# Mutating a minibinder against a DUF7666 domain-containing protein

The target is a DUF7666 domain-containing protein, or possibly one domain of it.

Target sequence: MIAYKAFGPGLVCRNYQFEKGRNVTDKAKCAAGGFHCAEDPLDCLCYYQWNGKNEFWIVEAGGDIDEDGVDTRISCTELTTLAKLDEERYLMAAVAYMMQHPERTRNKVVDQGPFHVCRDKEPRATGKMNSWILLAREEMGEVREYVIAQVDGVKVRAGHEYGMSELREAVQA

Starting binder sequence: MSRRRVFLRLERDGSVLVLKAKKSNEPAVRATLALAEIIAEQLDGARIEEDEDDDLVEFALYFEE

Predicted starting complex, target first:
């Protein structure tokens, strides 16, 4: 299954050194029961800050998979790193999750690190210089359109609250 | 979980990762393709094949591990 994992620099999580590609563990050897990742990429921010040193990856979870049902966290015995995410691609992954799981109401509003996320009927957000905005417009609980933009101080102004139409026009200018 | 399942198949010359979206939900199809493209950018020899049935669009991502 597709999931997302935050790491410290160089694919380190706690005291475990991951490798690019496929990683395997015996569930009996892991004190908390295998490798941990999240189905919603925005849940990774609950565990690791986006600080320019931590790494956020698309991963595939396999082997024995266990879901705790509290948030989108899973544990697994096989984990394959697929792609490292920058800010823009992280928000692309976040909106992909929202569109595939409209029933999930977590992370509709996120203001952490460089990210300003708003999912709503009339989404609005304000960002500081160099931050990233995701606006996702929902209609009857489903995301129907989105805009991702970086605040560059030219097209997209810092400290200005944008709605969907204004942000889309700013990006296209 | 079953409607979100991704199937990784290892073929002789590479691996296959399949991402699925409901064909009737065009924004979800576009977002799923964007996700497949993000993965393909970082995997050597990666390519994406699109297929569909009555209900689903499928993006099969072929790559080498």
């Amino acid at each position: 299954m597709i999931a997302y994992k935050a790491f410290g620099p160089g694919l380190v999580c706690r005291n475990y050194q991951f490798e690019k590609g496929r990683n395997v563990t015996d569930k009996a050897k892991c004190a908390a029961g295998g490798f941990h990742c999240a189905e919603d990429p925005l849940d990774c921010l609950c565990y690791y800050q986006w600080n320019g040193k931590n790494e956020f990856w698309i991963v595939e979870a396999g082997g024995d998979i266990d879901e705790d049902g509290v948030d989108t966290r899973i544990s697994c015995t096989e984990l394959t790193t697929l792609a490292k995410l920058d800010e823009e691609r992280y928000l692309m992954a976040a909106v992909a999750y929202m569109m595939q799981h409209p029933e999930r109401t977590r992370n509709k509003v996120v203001d952490q690190g460089p990210f300003h996320v708003c999912r709503d009927k009339e989404p609005r957000a304000t960002g500081k210089m160099n931050s990233w905005i995701l606006l996702a417009r929902e209609e009857m609980g489903e995301v129907r359109e989105y805009v991702i933009a970086q605040v560059d101080g030219v097209k997209v102004r810092a400290g200005h609250e944008y709605g969907m139409s204004e942000l889309r026009e700013a990006v296209q200018a | 979980m079953s409607r979100r399942r991704v199937f990784l198949r290892l073929e002789r010359d590479g691996s296959v990762l399949v991402l699925k979206a409901k064909k009737s939900n065009e924004p979800a199809v576009r977002a799923t393709l964007a996700l497949a493209e993000i993965i393909a950018e970082q995997l050597d020899g990666a390519r994406i094949e699109e297929d569909e049935d009555d209900d689903l669009v499928e993006f099969a991502l072929y790559f080498e591990e």

All structures and binding changes described here are computed predictions, not experimental observations.

1. What does Phe7Pro do in a binder loop where the phenylalanine has no steady contact with the target? The design scores level with the start, which remains the running best. Pro7 only grazes target Gln100, so little is gained or lost.

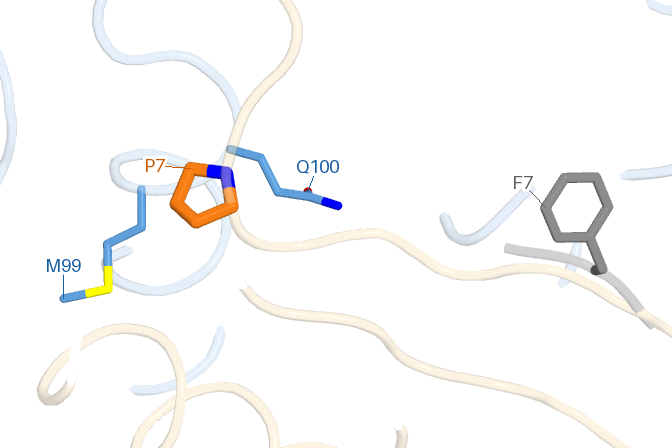
Phe7Pro near target Met99 and Gln100, with the old binder laid onto the new pose, the old side chain gray, the new one orange and target residues blue. Throughout, dashed lines are the polar contacts of just the one model drawn; the text counts only contacts that most of the models share.

2. How does Lys20Arg/Ala34Pro/Gln42Met fare? Lys20, on the binder's second strand, brushes target Gln100. In its first helix, Ala34 grazes target Met92, while Gln42 lies against target Ala83 and Lys84 and hydrogen-bonds to the Lys84 backbone. The combination is computed to be highly unfavorable, and no reliable pose emerges. Proline may disrupt the helix, and methionine cannot replace glutamine's hydrogen bond, but neither effect is isolated.

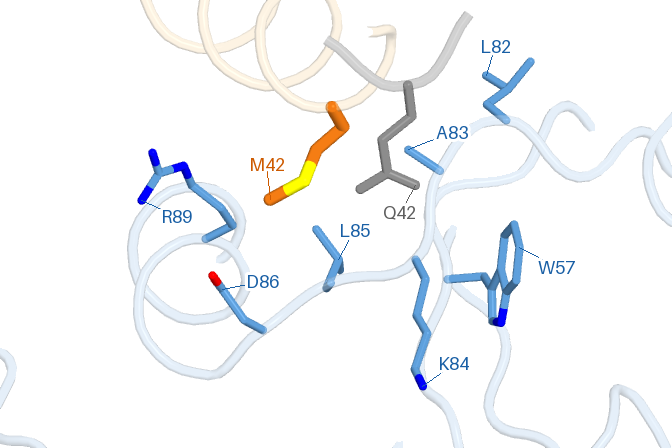
Gln42Met with target Trp57, Leu82 through Asp86, and Arg89.

3. Glu41, in the binder helix, forms a salt bridge with target Arg89. What follows from Glu41Asp? Predicted binding is essentially unchanged, and Glu41 stays. The shorter aspartate has no lasting target contact, which suggests that the bridge contributes little.

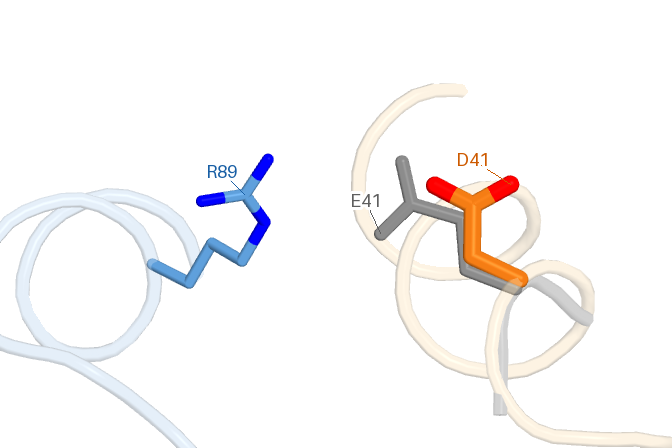
Glu41Asp with target Arg89.

4. What happens with Leu35Gln, where the binder's helical leucine rests on target Ala93? The design is expected to be a much weaker binder. Gln35 hydrogen-bonds to target Tyr4 and Gln100 and touches Ala96, but these contacts probably fail to repay the cost of burying an amide in place of a hydrocarbon.

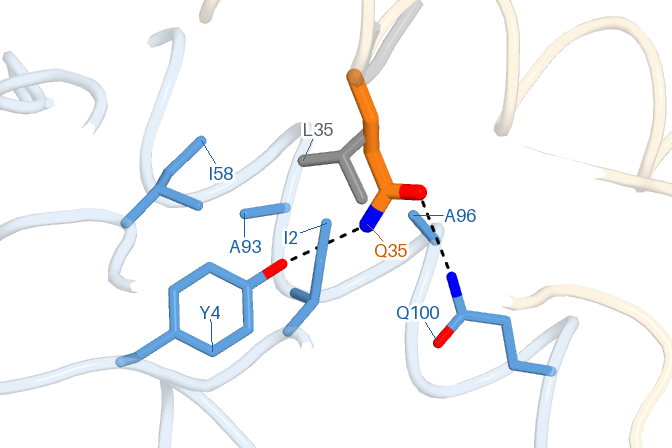
Leu35Gln with target Ile2, Tyr4, Ile58, Ala93, Ala96 and Gln100.

5. The binder's last residue, Glu65, has no steady partner on the target. What is the effect of Glu65Trp? It is computed to be neutral and is not kept. Tryptophan finds no partner either, so its large ring adds nothing to the interface.

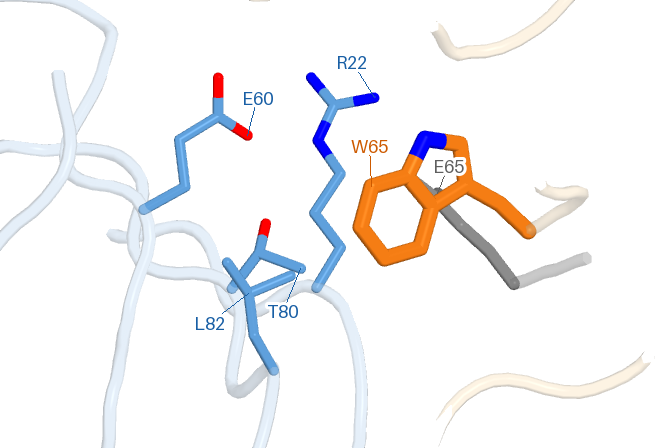
Glu65Trp with target Arg22, Glu60, Thr80 and Leu82.

6. What comes of Arg4Gly/Leu19Gly/Ala31Tyr? The binder's loop residue Arg4 skims target Glu39, His101 and Arg104, its strand residue Leu19 contacts target Ile2, and its helical Ala31 sits on target Ala96. The design scores far below the running best, with no dependable pose. Glycine may loosen the strand, or tyrosine may be too bulky against the target helix; the causes cannot be separated.

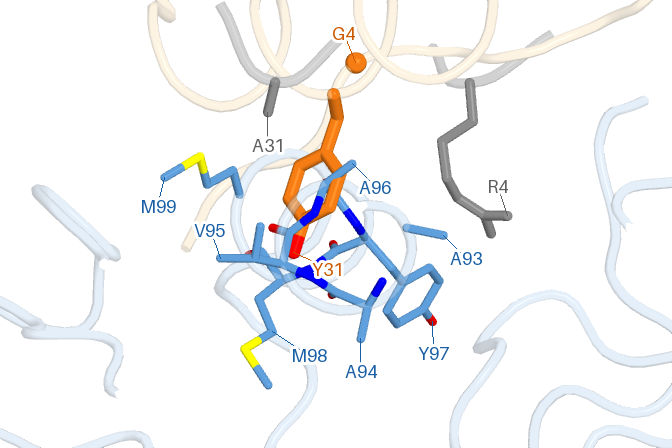
Ala31Tyr and Arg4Gly, with the variant laid onto the earlier pose and target Ala93 through Met99 drawn.

7. In the binder helix, Thr32 hydrogen-bonds to target Gln100 and Ile38 leans on target Arg89 and Met92; just beyond it, Leu43 brushes target Leu82. How does Thr32Tyr/Ile38Gln/Leu43Tyr compare? Much weaker binding is predicted, and the binder's placement becomes uncertain. Crowding by the rings and loss of nonpolar packing at position 38 are both plausible.

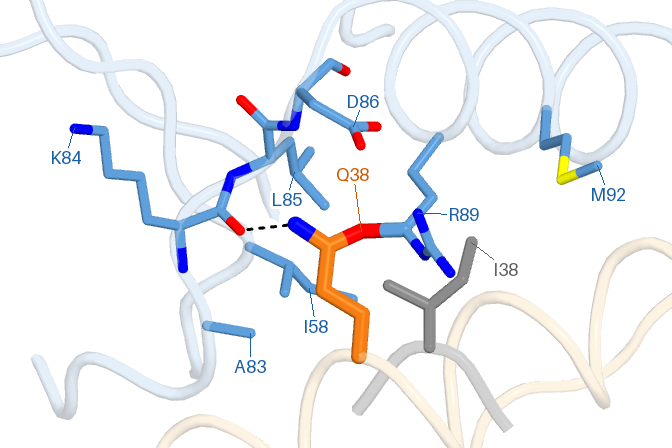
Ile38Gln with target Ile58, Ala83 through Asp86, Arg89 and Met92.

8. What about Leu43Arg alone, in the binder loop that lightly touches target Leu82? It scores on a par with the running best, so leucine stays. Arg43 lies along target Leu82 and hydrogen-bonds to the Thr81 backbone, while binder Pro27 loses target Met99. These changes may offset each other.

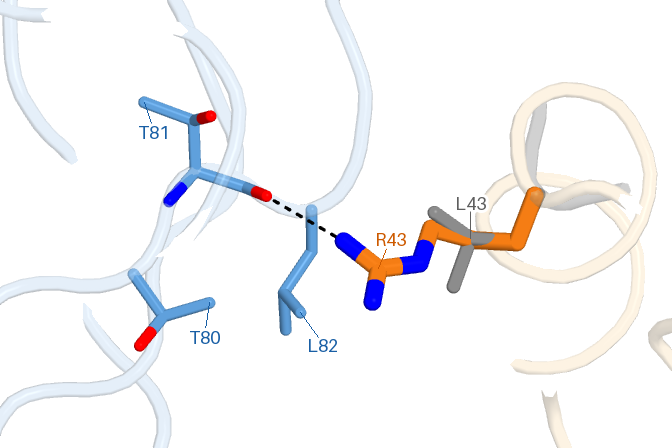
Leu43Arg with target Thr80, Thr81 and Leu82.

9. Arg3, near the binder's N-terminus, makes glancing contact with target Glu103. What does Arg3Lys change? The computed effect is negligible, and the starting design is still the running best. Lysine keeps the charge but has no steady contact, so the original touch probably matters little.

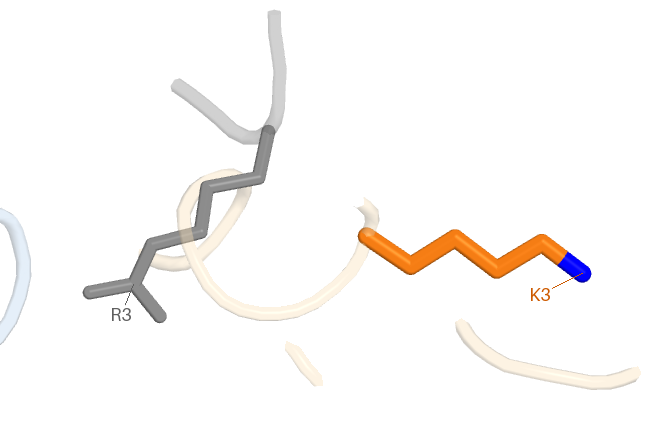
Arg3Lys, with the old binder laid onto the new pose and no target residue close enough to draw.

10. How does Met1Glu/Leu17Arg/Ile39Val perform? The binder's Met1 grazes target Glu67, its strand residue Leu17 grazes target Glu60 and Leu82, and its helical Ile39 nestles against target Ile58 and Leu82. The set is computed to be very unfavorable and yields no trustworthy pose. A charge at 17 or a smaller side chain at 39 could spoil nonpolar packing, though neither is tested alone here.

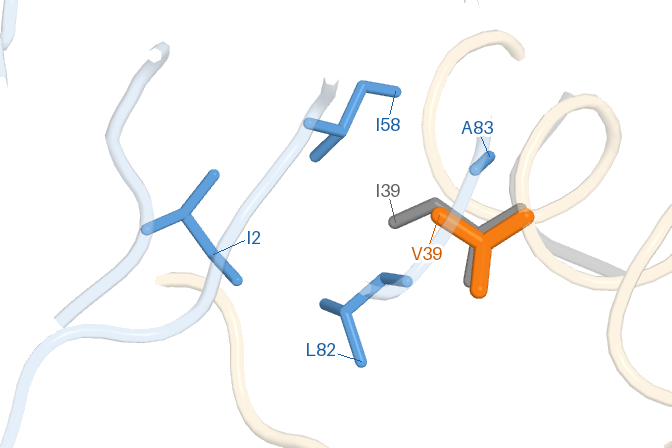
Ile39Val with target Ile2, Ile58, Leu82 and Ala83.

11. What does the single mutation Ile39Thr do at that same binder contact with target Ile58 and Leu82? The design scores far below the running best and also lacks a reliable pose. Threonine is smaller and carries a hydroxyl, so this hydrophobic patch appears to need isoleucine's bulk, its nonpolar character, or both.

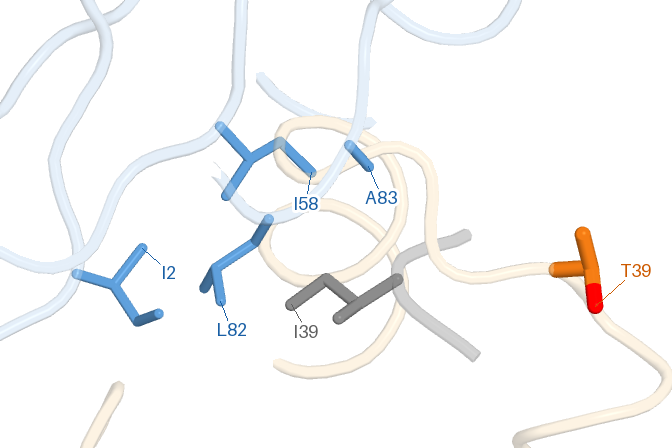
Ile39Thr laid onto the earlier pose, with target Ile2, Ile58, Leu82 and Ala83.

12. Binder Phe7 and the helical Arg30 have no steady target contacts, while Ala31 rests on target Ala96. What results from Phe7Pro/Arg30Gln/Ala31Val? The design is expected to be a stronger binder and becomes the running best. The pose shifts: Val31 sits among target Met92, Val95, Ala96, Met99 and Tyr146, Pro7 meets Met99 and Glu142, and Gln30 grazes Tyr146. Binder Val6 gains target Pro102 and binder Leu8 gains Ala96 and Met99, while binder Pro27 leaves Met99 and Leu35 leaves Ala93. Valine filling a nonpolar hollow is a reasonable explanation, especially as Phe7Pro alone was neutral, but the credit belongs to the combination.

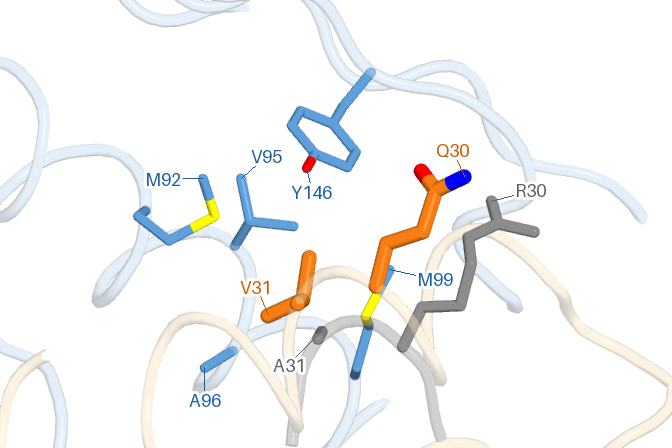
Ala31Val and Arg30Gln with target Met92, Val95, Ala96, Met99 and Tyr146.

13. Val6, in the binder's opening loop, now touches target Pro102. What does Val6Ala do? It is computed to be favorable and is carried forward. Ala6 contacts both target Gln100 and Pro102, binder Arg3 reaches target His101, and binder Asn25 hydrogen-bonds to target Glu142. The smaller side chain may let the loop settle closer.

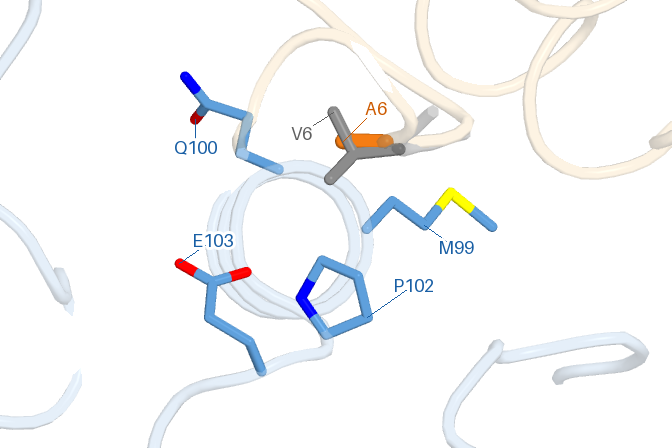
Val6Ala with target Met99, Gln100, Pro102 and Glu103.

14. How does Pro27Ala fare, early in the binder helix, where proline lies against target Arg144 and Tyr146? The design scores about even with the running best, and proline stays. Ala27 keeps only Tyr146, and binder Lys22 comes near the like-charged target Arg144. Neither change seems to cost much.

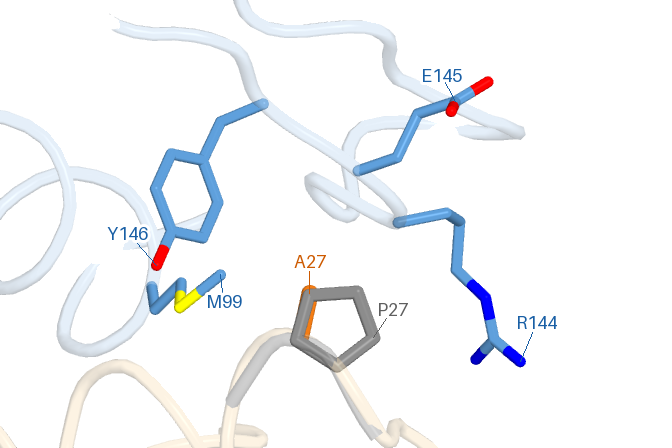
Pro27Ala with target Met99, Arg144, Glu145 and Tyr146.

15. Arg12, on the binder's first strand, makes a salt bridge with target Glu60. What follows from Arg12Ala? Expected binding hardly moves, and arginine is retained. Ala12 fits against target Met1, Ile2 and Glu60, and the binder's Gly14 backbone hydrogen-bonds to Glu60, although binder Arg3 loses target His101. The new contacts may compensate for the missing bridge.

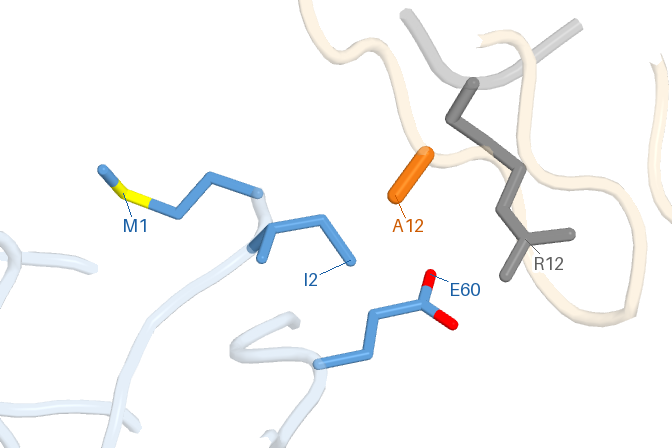
Arg12Ala with target Met1, Ile2 and Glu60.

16. What is the effect of Leu10Ile on the same binder strand, where leucine contacts target Ile2 and Gln100? The design scores above the running best and replaces it. Ile10 keeps the same partners; binder Val31 regains contact with target Val95, and binder Arg3 lets go of target His101. The contacts do not clearly explain the gain, though β-branched isoleucine generally suits a strand.

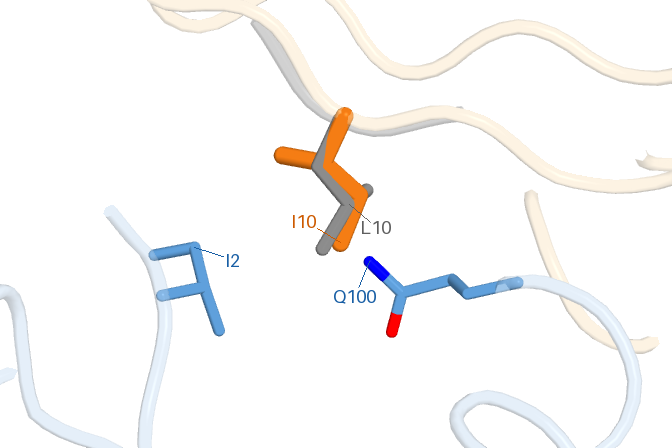
Leu10Ile with target Ile2 and Gln100.

17. Leu17, on the binder's second strand, now lies against target Ile2. How does Leu17Gln compare? It is expected to be a far weaker binder. Gln17 makes no steady contact, and the pose moves. Binder Ala6, Pro7 and Leu8 lose target Gln100, Glu142 and Ala96, respectively. Binder Asn25 gains target Arg144, binder Leu35 gains target Ala93, and the binder's Arg9 backbone hydrogen-bonds to target Glu60, evidently without making up the loss. Leucine's hydrophobic contact probably holds the sheet in position.

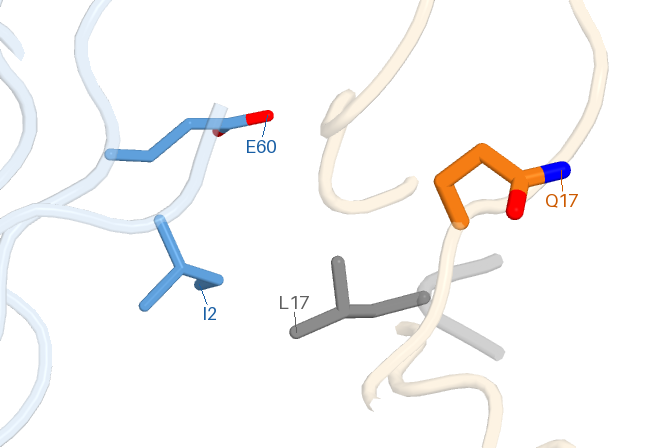
Leu17Gln with target Ile2 and Glu60.

18. What does Glu26Pro do at the start of the binder helix, where glutamate has no lasting target contact? The mutation is computed to make little difference and is not adopted. Pro26 also stays clear of the target, and a helix's first turn usually tolerates proline.

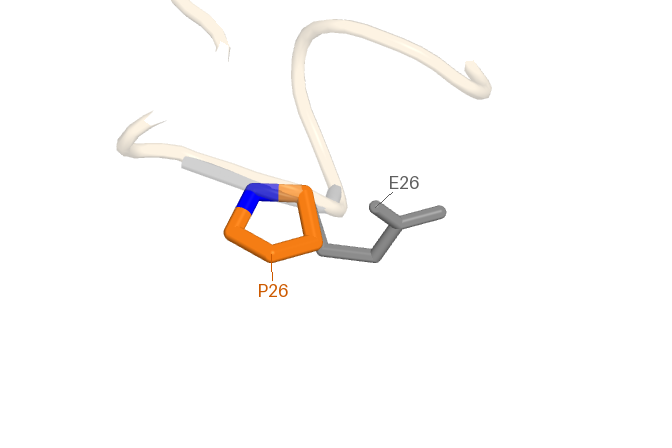
Glu26Pro, with no target residue close enough to draw.

19. Binder Gln42 still touches target Ala83 and Lys84 and hydrogen-bonds to the Lys84 backbone. What comes of Gln42Leu? The design scores below the running best. Leu42 keeps only Ala83, and binder Leu43 loses target Leu82. Leucine cannot form the hydrogen bond, which likely secures this end of the helix.

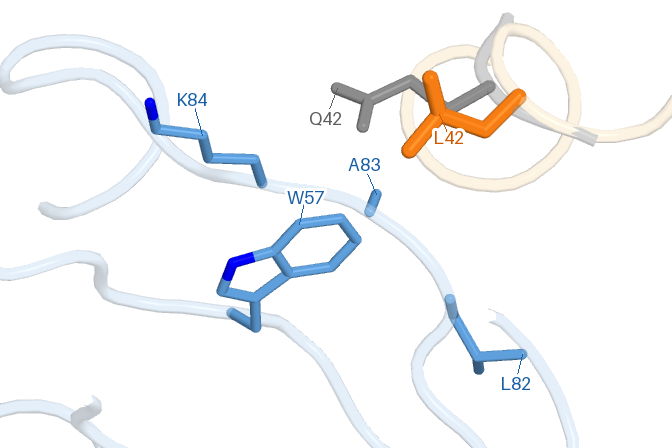
Gln42Leu with target Trp57, Leu82, Ala83 and Lys84.

The best overall is design 16, which carries Val6Ala/Phe7Pro/Leu10Ile/Arg30Gln/Ala31Val. It has a confidently modelled interface and is expected to be a much stronger binder than the start.

Final binder sequence: MSRRRAPLRIERDGSVLVLKAKKSNEPAVQVTLALAEIIAEQLDGARIEEDEDDDLVEFALYFEE

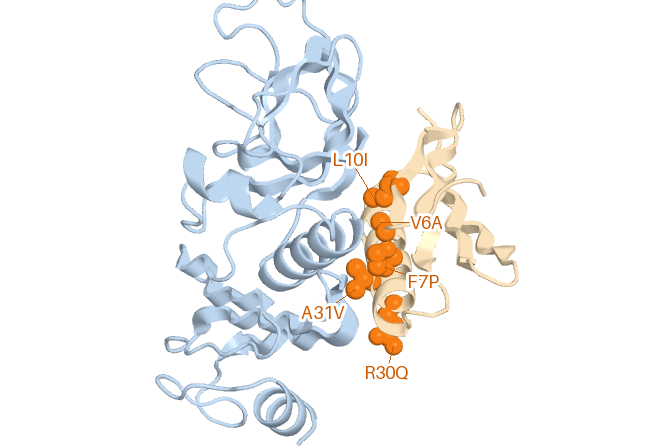
The final complex, with the target pale blue, the binder pale orange and side chains that differ from the start as orange spheres.

The predictions favor a largely nonpolar interface. On the binder helix, that means isoleucine at 39 against target Ile58 and Leu82, leucine at 35, and, within the successful combination, valine at 31 among target Met92, Val95, Ala96, Met99 and Tyr146. On the binder strands, Ile10 and Leu17 cover target Ile2, while Leu8 meets target Ala96, Met99 and Gln100. The opening loop does best with compact residues, Ala6 and Pro7, beside target Pro102.

The polar contact with the clearest support is binder Gln42's hydrogen bond to the target Lys84 backbone. The salt bridges from binder positions 12 and 41 each appear dispensable, and the changes tried at 3, 26, 27, 43 and 65 make little difference. The predictions argue against polar replacements at 17, 35 and 39, even ones that add hydrogen bonds, and against losing the amide at 42. Mid-helix proline, glycine in a strand and large rings on the helix's contact face also call for caution, though they were tried only in combinations.